# Designing a minibinder against a bacterial SET domain methyltransferase

A tryptophan on a helix, beside an arginine, is the landmark of this site on our target, a bacterial SET domain-containing protein-lysine N-methyltransferase.

Target sequence: MKHNPAKEKAKHIAKKKSAKKHKPVFYSEENFEVKTSSIPKIGKGLFTKVNLKKGDHIGYYMGKVLTDDQANSNKYVESRYLLWICKDWWIYGEGKESNFTRFINHSNKPNAELVTSVRWKTARFIALKSIKAGEELFFDYGKDYWDNMDFPPKAQ

Starting minibinder, 69 residues: MDRLYELSLEMFDSDDYDEKEKIKKEVMEEYEGNPSYDDLEELLYQAFDNDNKERFVEDLKELIKEIEQ

Backbone model:
Amino acid sequence: MKHNPAKEKAKHIAKKKSAKKHKPVFYSEENFEVKTSSIPKIGKGLFTKVNLKKGDHIGYYMGKVLTDDQANSNKYVESRYLLWICKDWWIYGEGKESNFTRFINHSNKPNAELVTSVRWKTARFIALKSIKAGEELFFDYGKDYWDNMDFPPKAQ
Amino acid sequence: MDRLYELSLEMFDSDDYDEKEKIKKEVMEEYEGNPSYDDLEELLYQAFDNDNKERFVEDLKELIKEIEQ
């Protein structure tokens, strides 16, 4: 008679949810500012007006949700505001359905990241680390985003 | 309708972010350890920035049914 106590303990551990030490603060769009990016010649960027701590909410990436087929169609395929989440889940962040978060620029050394919910089809930016008021927000769009786009980035 | 439904609607309808945070904290503490905890938390985060109350209510009712089973 051998039972697997490691399997039983792993099952117990996987069911437990520990509370986060820091409770995320939800900031509103007024706590952020769109202005000329700190990166030369790439256009607008998004800046925080408040100090952020790791995990703090910045905003949802708003827009029409698209399948892979829709995102690759002529209407959307060249848009620089397509955010790929996973298979058959793109967010088109342009037009009246979009918001200020579309101005978060790319960096290989980001200070923001995306938290996604497959259940609810949402994607939101959170602070990846502490960010001081006045700093620009950056997200890692990934190599595939730049390689797959048919339009150039904003002038640098 | 139950306590979760009523608190979540109060949270959605409030214009006060501090009040939303207090309600969310109370709800999430009550549901600690529930298998739907993560889905509930992400749904309630939407109450800070979501203008589509009808969809929020529909999603909330769906989740409550799962929790109460």

Every structure and every effect on binding here is a model's prediction, not a measurement.

That tryptophan is the target's W120, and its neighbor is R119. Nearby target strands present F26, Y60 and R124. The binder meets this surface mainly through helices 3 and 4. We compare each mutant with the parent, the best design so far.

## D49T, D59E and E66G

Problem: The binder's D49, in helix 3, rests against target Y60. In helix 4, D59 touches target W120 and E66 forms a salt bridge with target R119. If we can afford only improvements, does D49T/D59E/E66G qualify?

Solution: It doesn't; predicted binding falls sharply, and no reliable pose emerges. Glycine removes a bridging charge and may loosen the helix, but we cannot apportion the blame.

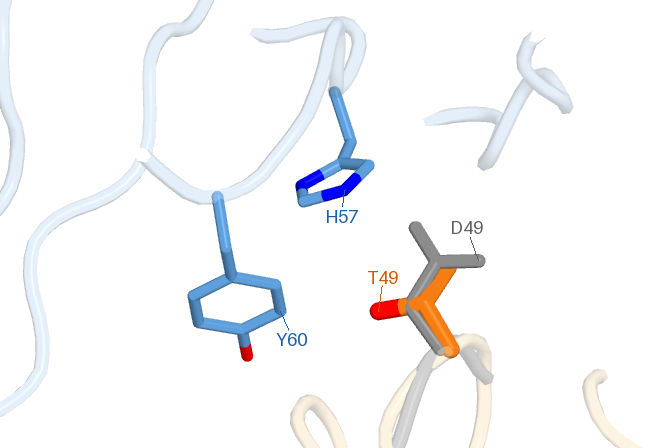
D49T laid onto the parent's pose near target H57 and Y60, with the old side chain gray, the new one orange and target residues blue. These views use one predicted model apiece and draw its polar contacts as dashes; the text goes by what most predictions agree on, which may be fewer bonds.

## E66K

Problem: Is there any benefit from E66K, which reverses the helix 4 charge paired with target R119?

Solution: None; it is a predicted liability. K66 puts a positive charge near R119, and binder E42 loses its contacts with target S117 and R124. Repulsion replacing attraction is the likely cause.

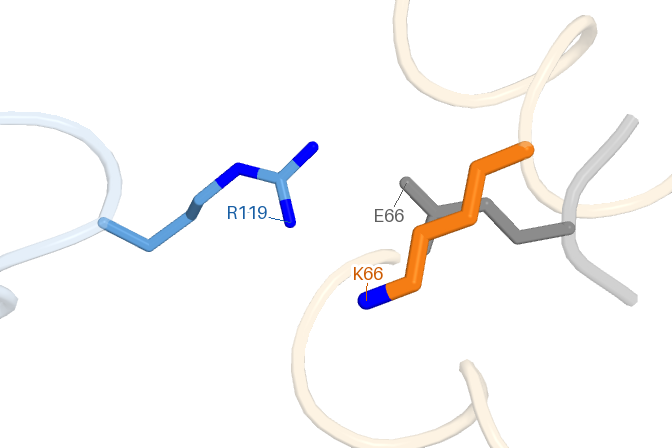
E66K beside target R119.

## E32L and E42L

Problem: The binder's loop residue E32 has no lasting target contact, while E42, in helix 3, touches target S117 and pairs with R124. Would swapping the parent for E32L/E42L improve our design?

Solution: No, it is a large predicted setback, and the binder cannot be placed with confidence. Leucine cannot form a salt bridge, so suspicion falls on position 42, though neither mutation is isolated.

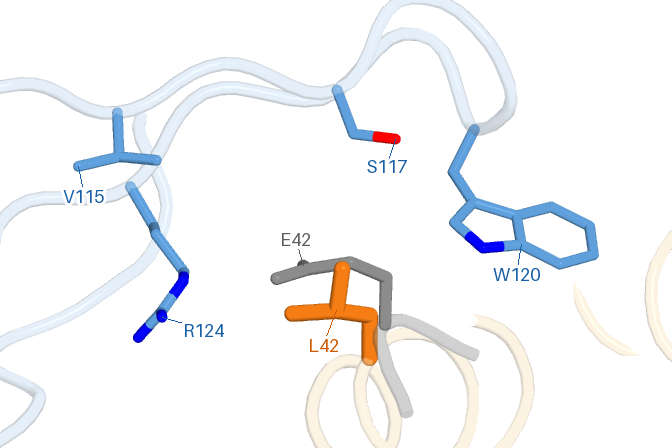
E42L among target V115, S117, W120 and R124.

## E32R

Problem: Does E32R, a charge reversal at that same unengaged loop position, impair binding?

Solution: No; modelled binding is left about intact. R32 finds no steady partner either, probably explaining why its charge matters little. We keep the parent.

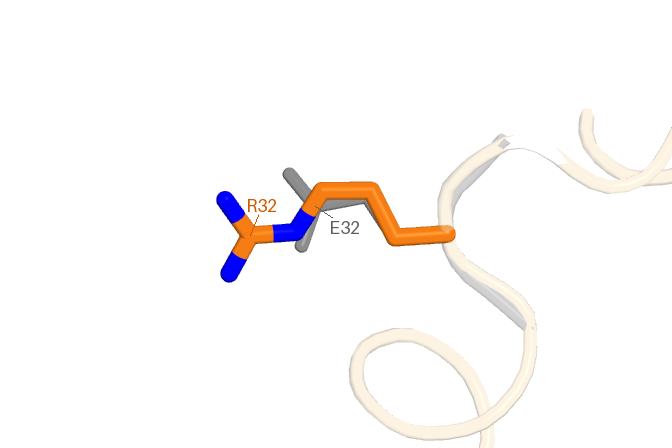
E32R, with the parent laid onto the new pose and no target residue near enough to draw.

## N50F and L63F

Problem: The binder's N50, in the loop after helix 3, makes no consistent contact, and L63, in helix 4, leans on target W120. In what direction, if any, would N50F/L63F move binding?

Solution: Upward, in the prediction, and this mutant becomes the parent. F50 settles against target Y60, M62 and T122, while F63 stays on W120. Binder E42 also gains contact with W120, and binder R55 hydrogen-bonds to the backbone of target K121. Covering a largely nonpolar patch with the F50 ring plausibly helps, although the two mutations arrive together.

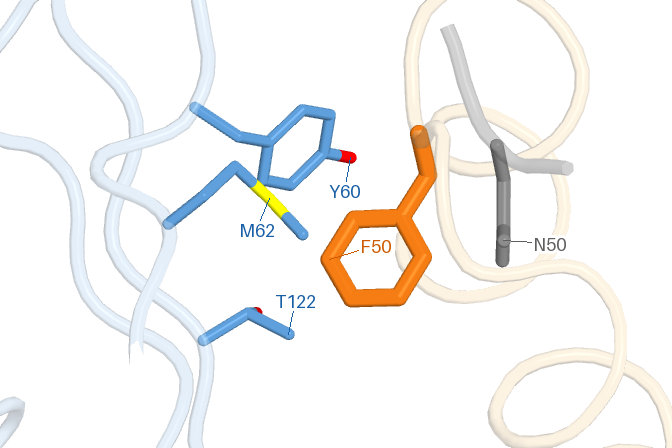
N50F with target Y60, M62 and T122.

## D59E

Problem: D59E lengthens the helix 4 acid lying against target W120. Does binding go down?

Solution: No, it is predicted to stay level. E59 keeps both the charge and the W120 contact, hinting that the first mutant suffers from its other mutations, albeit in a different parent. We retain D59.

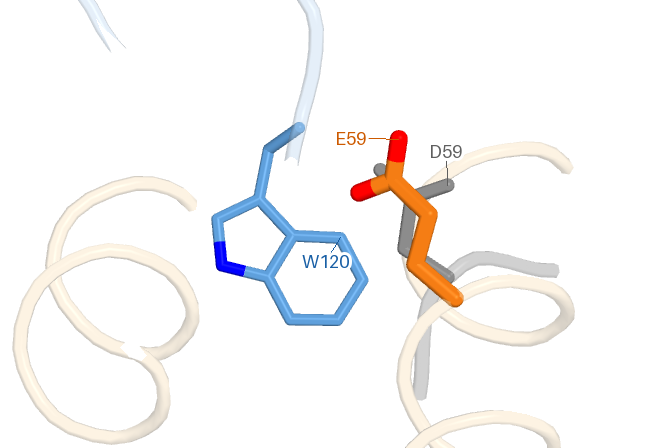
D59E beside target W120.

## R55D

Problem: The binder's R55, in helix 4, hydrogen-bonds to the backbone of target W120 and K121. Does R55D earn a place on a budget reserved for improvements?

Solution: It doesn't; computed binding goes down. D55 has no stable contact, and binder F50 loses target T122. Aspartate is short and cannot donate hydrogen bonds to backbone carbonyls, which probably explains the loss.

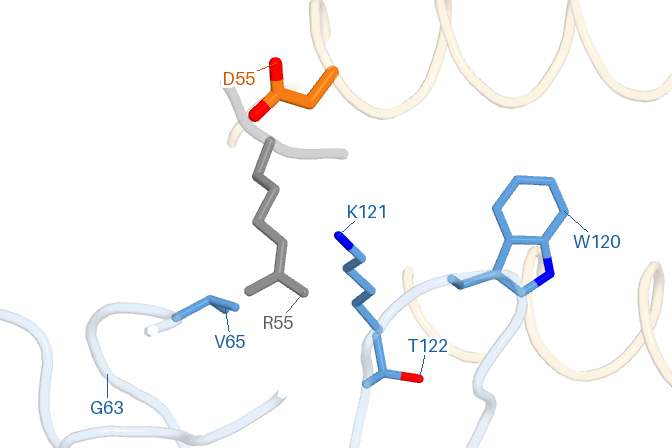
R55D with target G63, V65, W120, K121 and T122.

## E42K and F50L

Problem: In helix 3, E42 touches target W120 and pairs with R124, while the binder's loop residue F50 covers target Y60, M62 and T122. Any benefit from E42K/F50L?

Solution: None; this is a severe predicted liability, leaving no trustworthy pose. Lysine may repel R124 and leucine may cover less of the patch, but their effects are entangled.

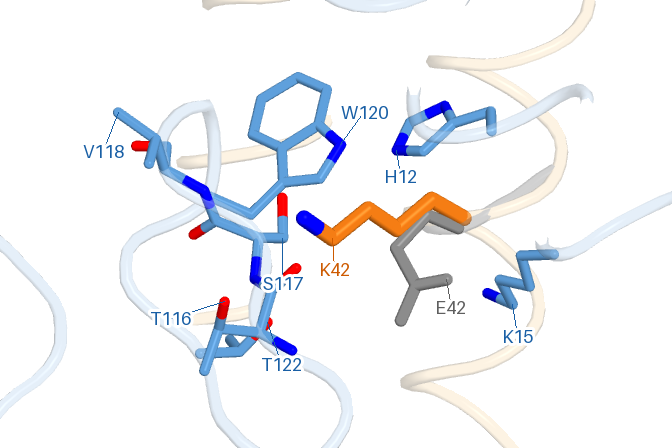
E42K laid onto the parent's pose, with target residues including S117, W120 and T122.

## P35Y

Problem: P35 sits in a binder loop without a regular target partner. Would replacing the parent with P35Y be a step forward?

Solution: No, it is predicted to be a lateral move, so P35 stays. Y35 does hydrogen-bond to target R119, but that bond may merely replace one with water.

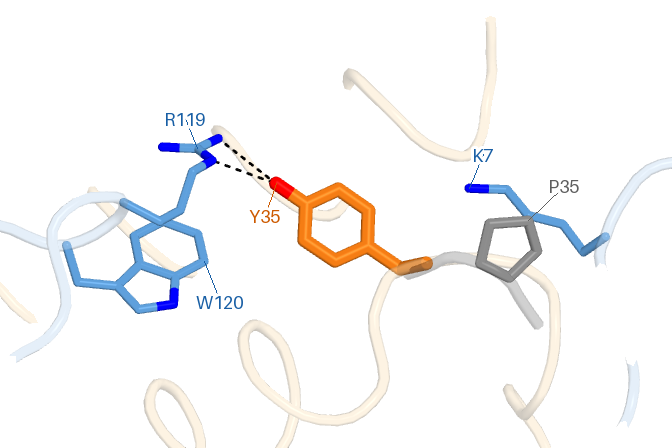
P35Y near target K7, R119 and W120, with the parent laid onto the new pose.

## F63R

Problem: The binder's F63 lies against target W120 from helix 4. Does F63R impair binding?

Solution: Yes, predicted binding is impaired. R63 still touches W120, so the contacts alone do not explain it. The indole ring probably prefers a nonpolar neighbor, especially with the target's positive R119 nearby.

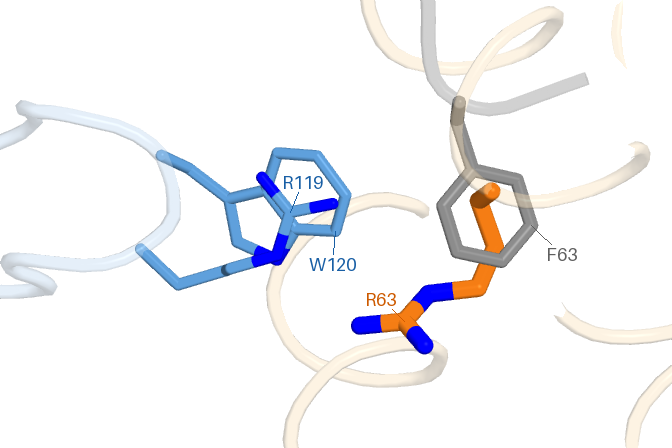
F63R with target R119 and W120.

## Y45W and F50M

Problem: The binder's Y45, in helix 3, contacts target F26 and R124, and its loop residue F50 spans target Y60, M62 and T122. Which way, if any, would Y45W/F50M move binding?

Solution: Downward, by computation. The pose shifts, W45 trades target F26 for P24 while keeping R124, and M50 holds Y60 and T122 but loses M62. Extra bulk at 45, the missing ring at 50, or both could be responsible.

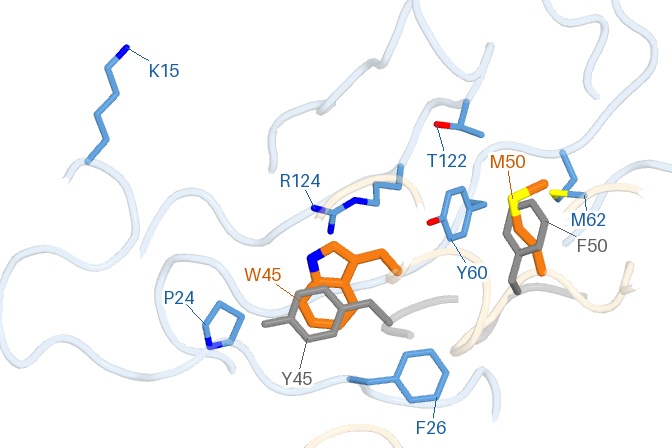
Y45W and F50M with target residues including P24, F26, Y60, M62 and R124.

## E42I and D49K

Problem: Both acids belong to helix 3. E42 meets target W120 and R124, while D49 touches target Y60 and hydrogen-bonds to H57. After E42I/D49K, does binding drop?

Solution: Yes, steeply in the prediction, with no dependable placement. Isoleucine cannot pair with R124, and lysine may suit H57 poorly. Leucine, lysine and isoleucine at 42 all accompany large losses, suggesting that the glutamate matters, though each comes with another mutation.

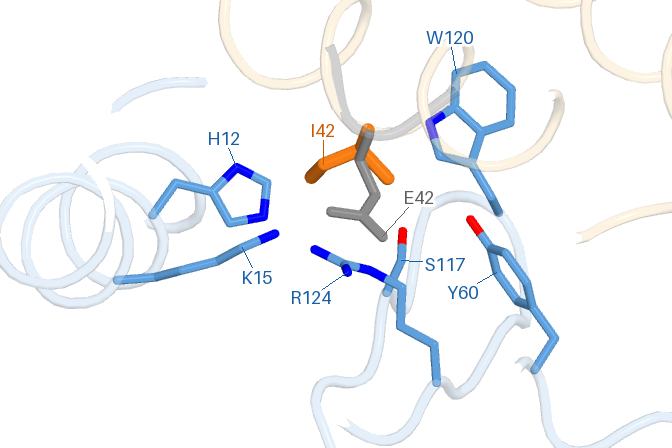
E42I laid onto the parent's pose, with target residues including Y60, W120 and R124.

## Y45N

Problem: Y45N replaces the helix 3 ring touching target F26 and R124 with a small amide. If only improvements make the cut, does it qualify?

Solution: It qualifies; predicted binding rises, and we have a new parent. N45 keeps F26 as the pose shifts. Binder Y17 reaches target S28, and binder E42 hydrogen-bonds to target Y60 and presses against R124. Meanwhile, binder F50 and R55 lose target T122 and K121, respectively. A smaller residue may let E42 seat better, consistent with the decline in the mutant carrying bulky W45.

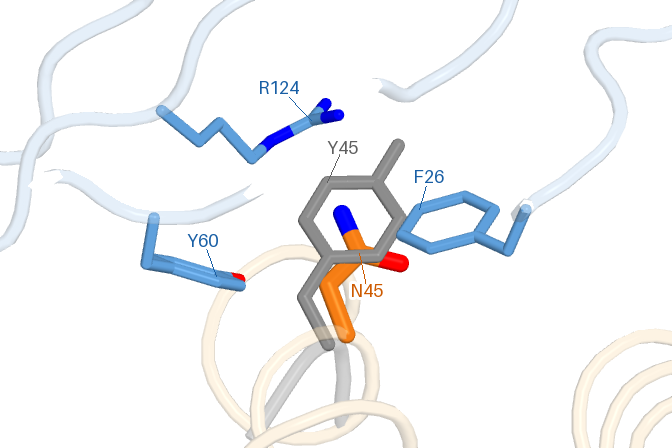
Y45N near target F26, Y60 and R124, with the parent laid onto the new pose.

## F48N, F50E and E62Y

Problem: The binder's F48, in helix 3, rests on target F26. Its loop residue F50 covers target Y60 and M62, and its E62, in helix 4, only grazes target R119. Is anything gained from F48N/F50E/E62Y?

Solution: Nothing; it is a major predicted liability, and the pose becomes uncertain. Turning two rings into polar side chains probably strips away hydrophobic packing, though E62Y may contribute.

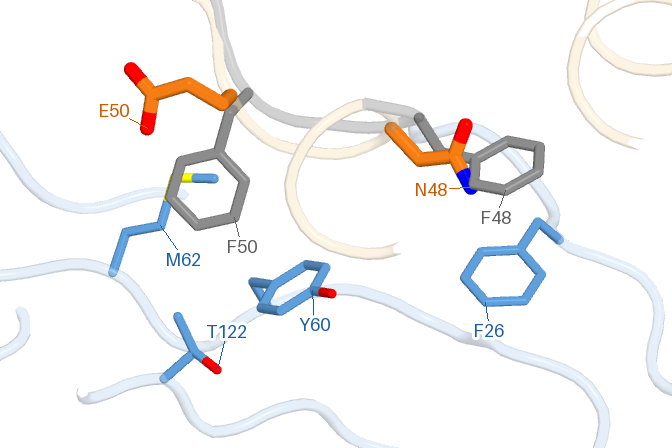
F48N and F50E laid onto the parent's pose near target F26, Y60, M62 and T122.

## E21A, K25D and F63L

Problem: In binder helix 2, E21 hydrogen-bonds to the backbone of target F26 and K25 has no steady partner. In helix 4, F63 touches target W120. Would trading the parent for E21A/K25D/F63L improve binding?

Solution: Yes, it is a predicted improvement, and we carry all three forward. A21 makes no lasting contact, D25 forms a salt bridge with target K23, and the restored L63 stays against W120. The new charge pair is an appealing explanation, but no mutant isolates it.

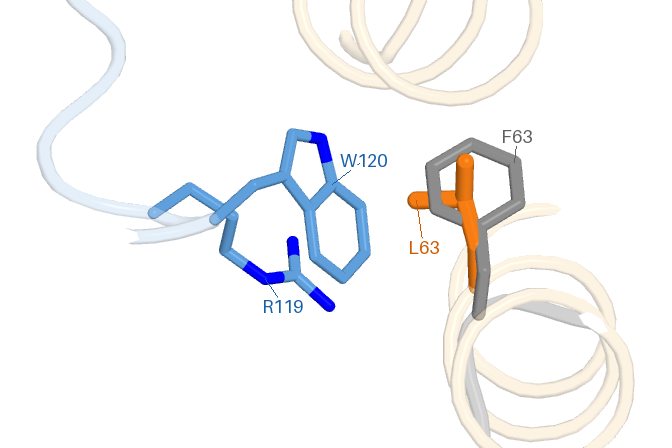
F63L with target R119 and W120.

## D25E and D59N

Problem: The binder's D25, in helix 2, nestles against target K23 and pairs with its charge, while D59, in helix 4, touches target W120. Does binding fall after D25E/D59N?

Solution: Yes, computed binding falls, and the parent stays. E25 keeps the salt bridge without the close packing, and N59 still touches W120. Binder F50 regains target T122 and binder R55 bonds to the target's W120 and K121 backbone, but binder E42 loses its Y60 hydrogen bond and its packing against W120 and R124. Those losses may outweigh the gains, and either mutation could cause them.

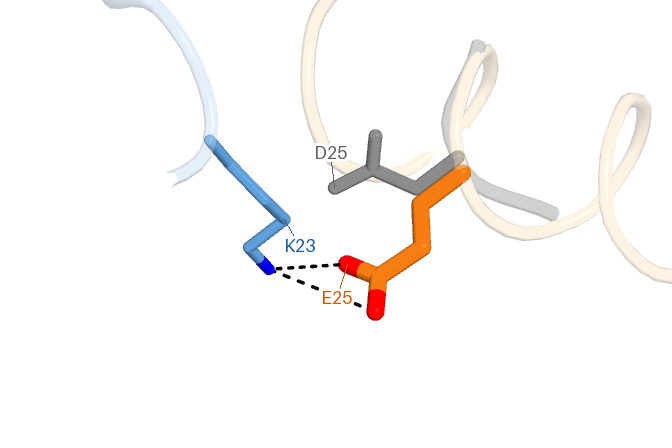
D25E beside target K23.

## What this target wants from a binder

The best design carries E21A, K25D, Y45N and N50F, with position 63 back at leucine. It is predicted to bind far better than the start, through a confidently modelled interface.

Final sequence: MDRLYELSLEMFDSDDYDEKAKIKDEVMEEYEGNPSYDDLEELLNQAFDFDNKERFVEDLKELIKEIEQ

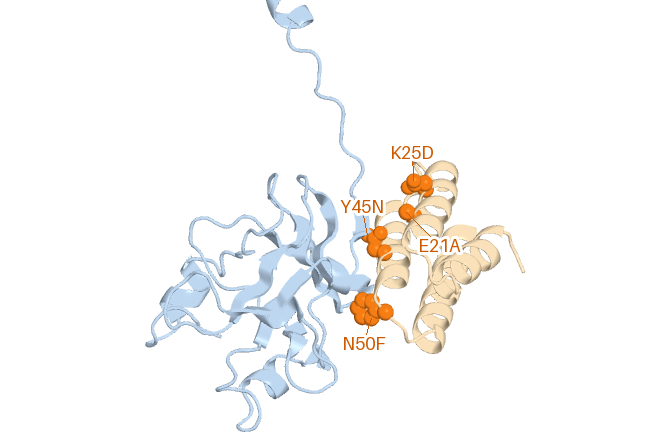
The final complex, with the target pale blue, the binder pale orange and side chains that differ from the start as orange spheres.

The predictions favor acids facing the target's positive residues: binder D39, E62 and E66 around R119, E42 at R124, and D25 at K23. Against target W120 they favor nonpolar packing, supplied by binder L43 and leucine or phenylalanine at 63, with either acid tolerated at 59. Arginine is preferred to aspartate at 55.

Along the target's strands, the favored design sets binder Y17, F48 and a compact N45 against F26, and binder F50 against Y60 and M62. Binder Q46 and D49 add hydrogen bonds to target Y60 and H57, respectively.

The predictions discourage positive charge at binder positions 63 and 66. Less certainly, because the evidence comes from combined mutations, they also discourage removing the acids at 42 and 49, enlarging 45, or giving up the rings at 48 and 50.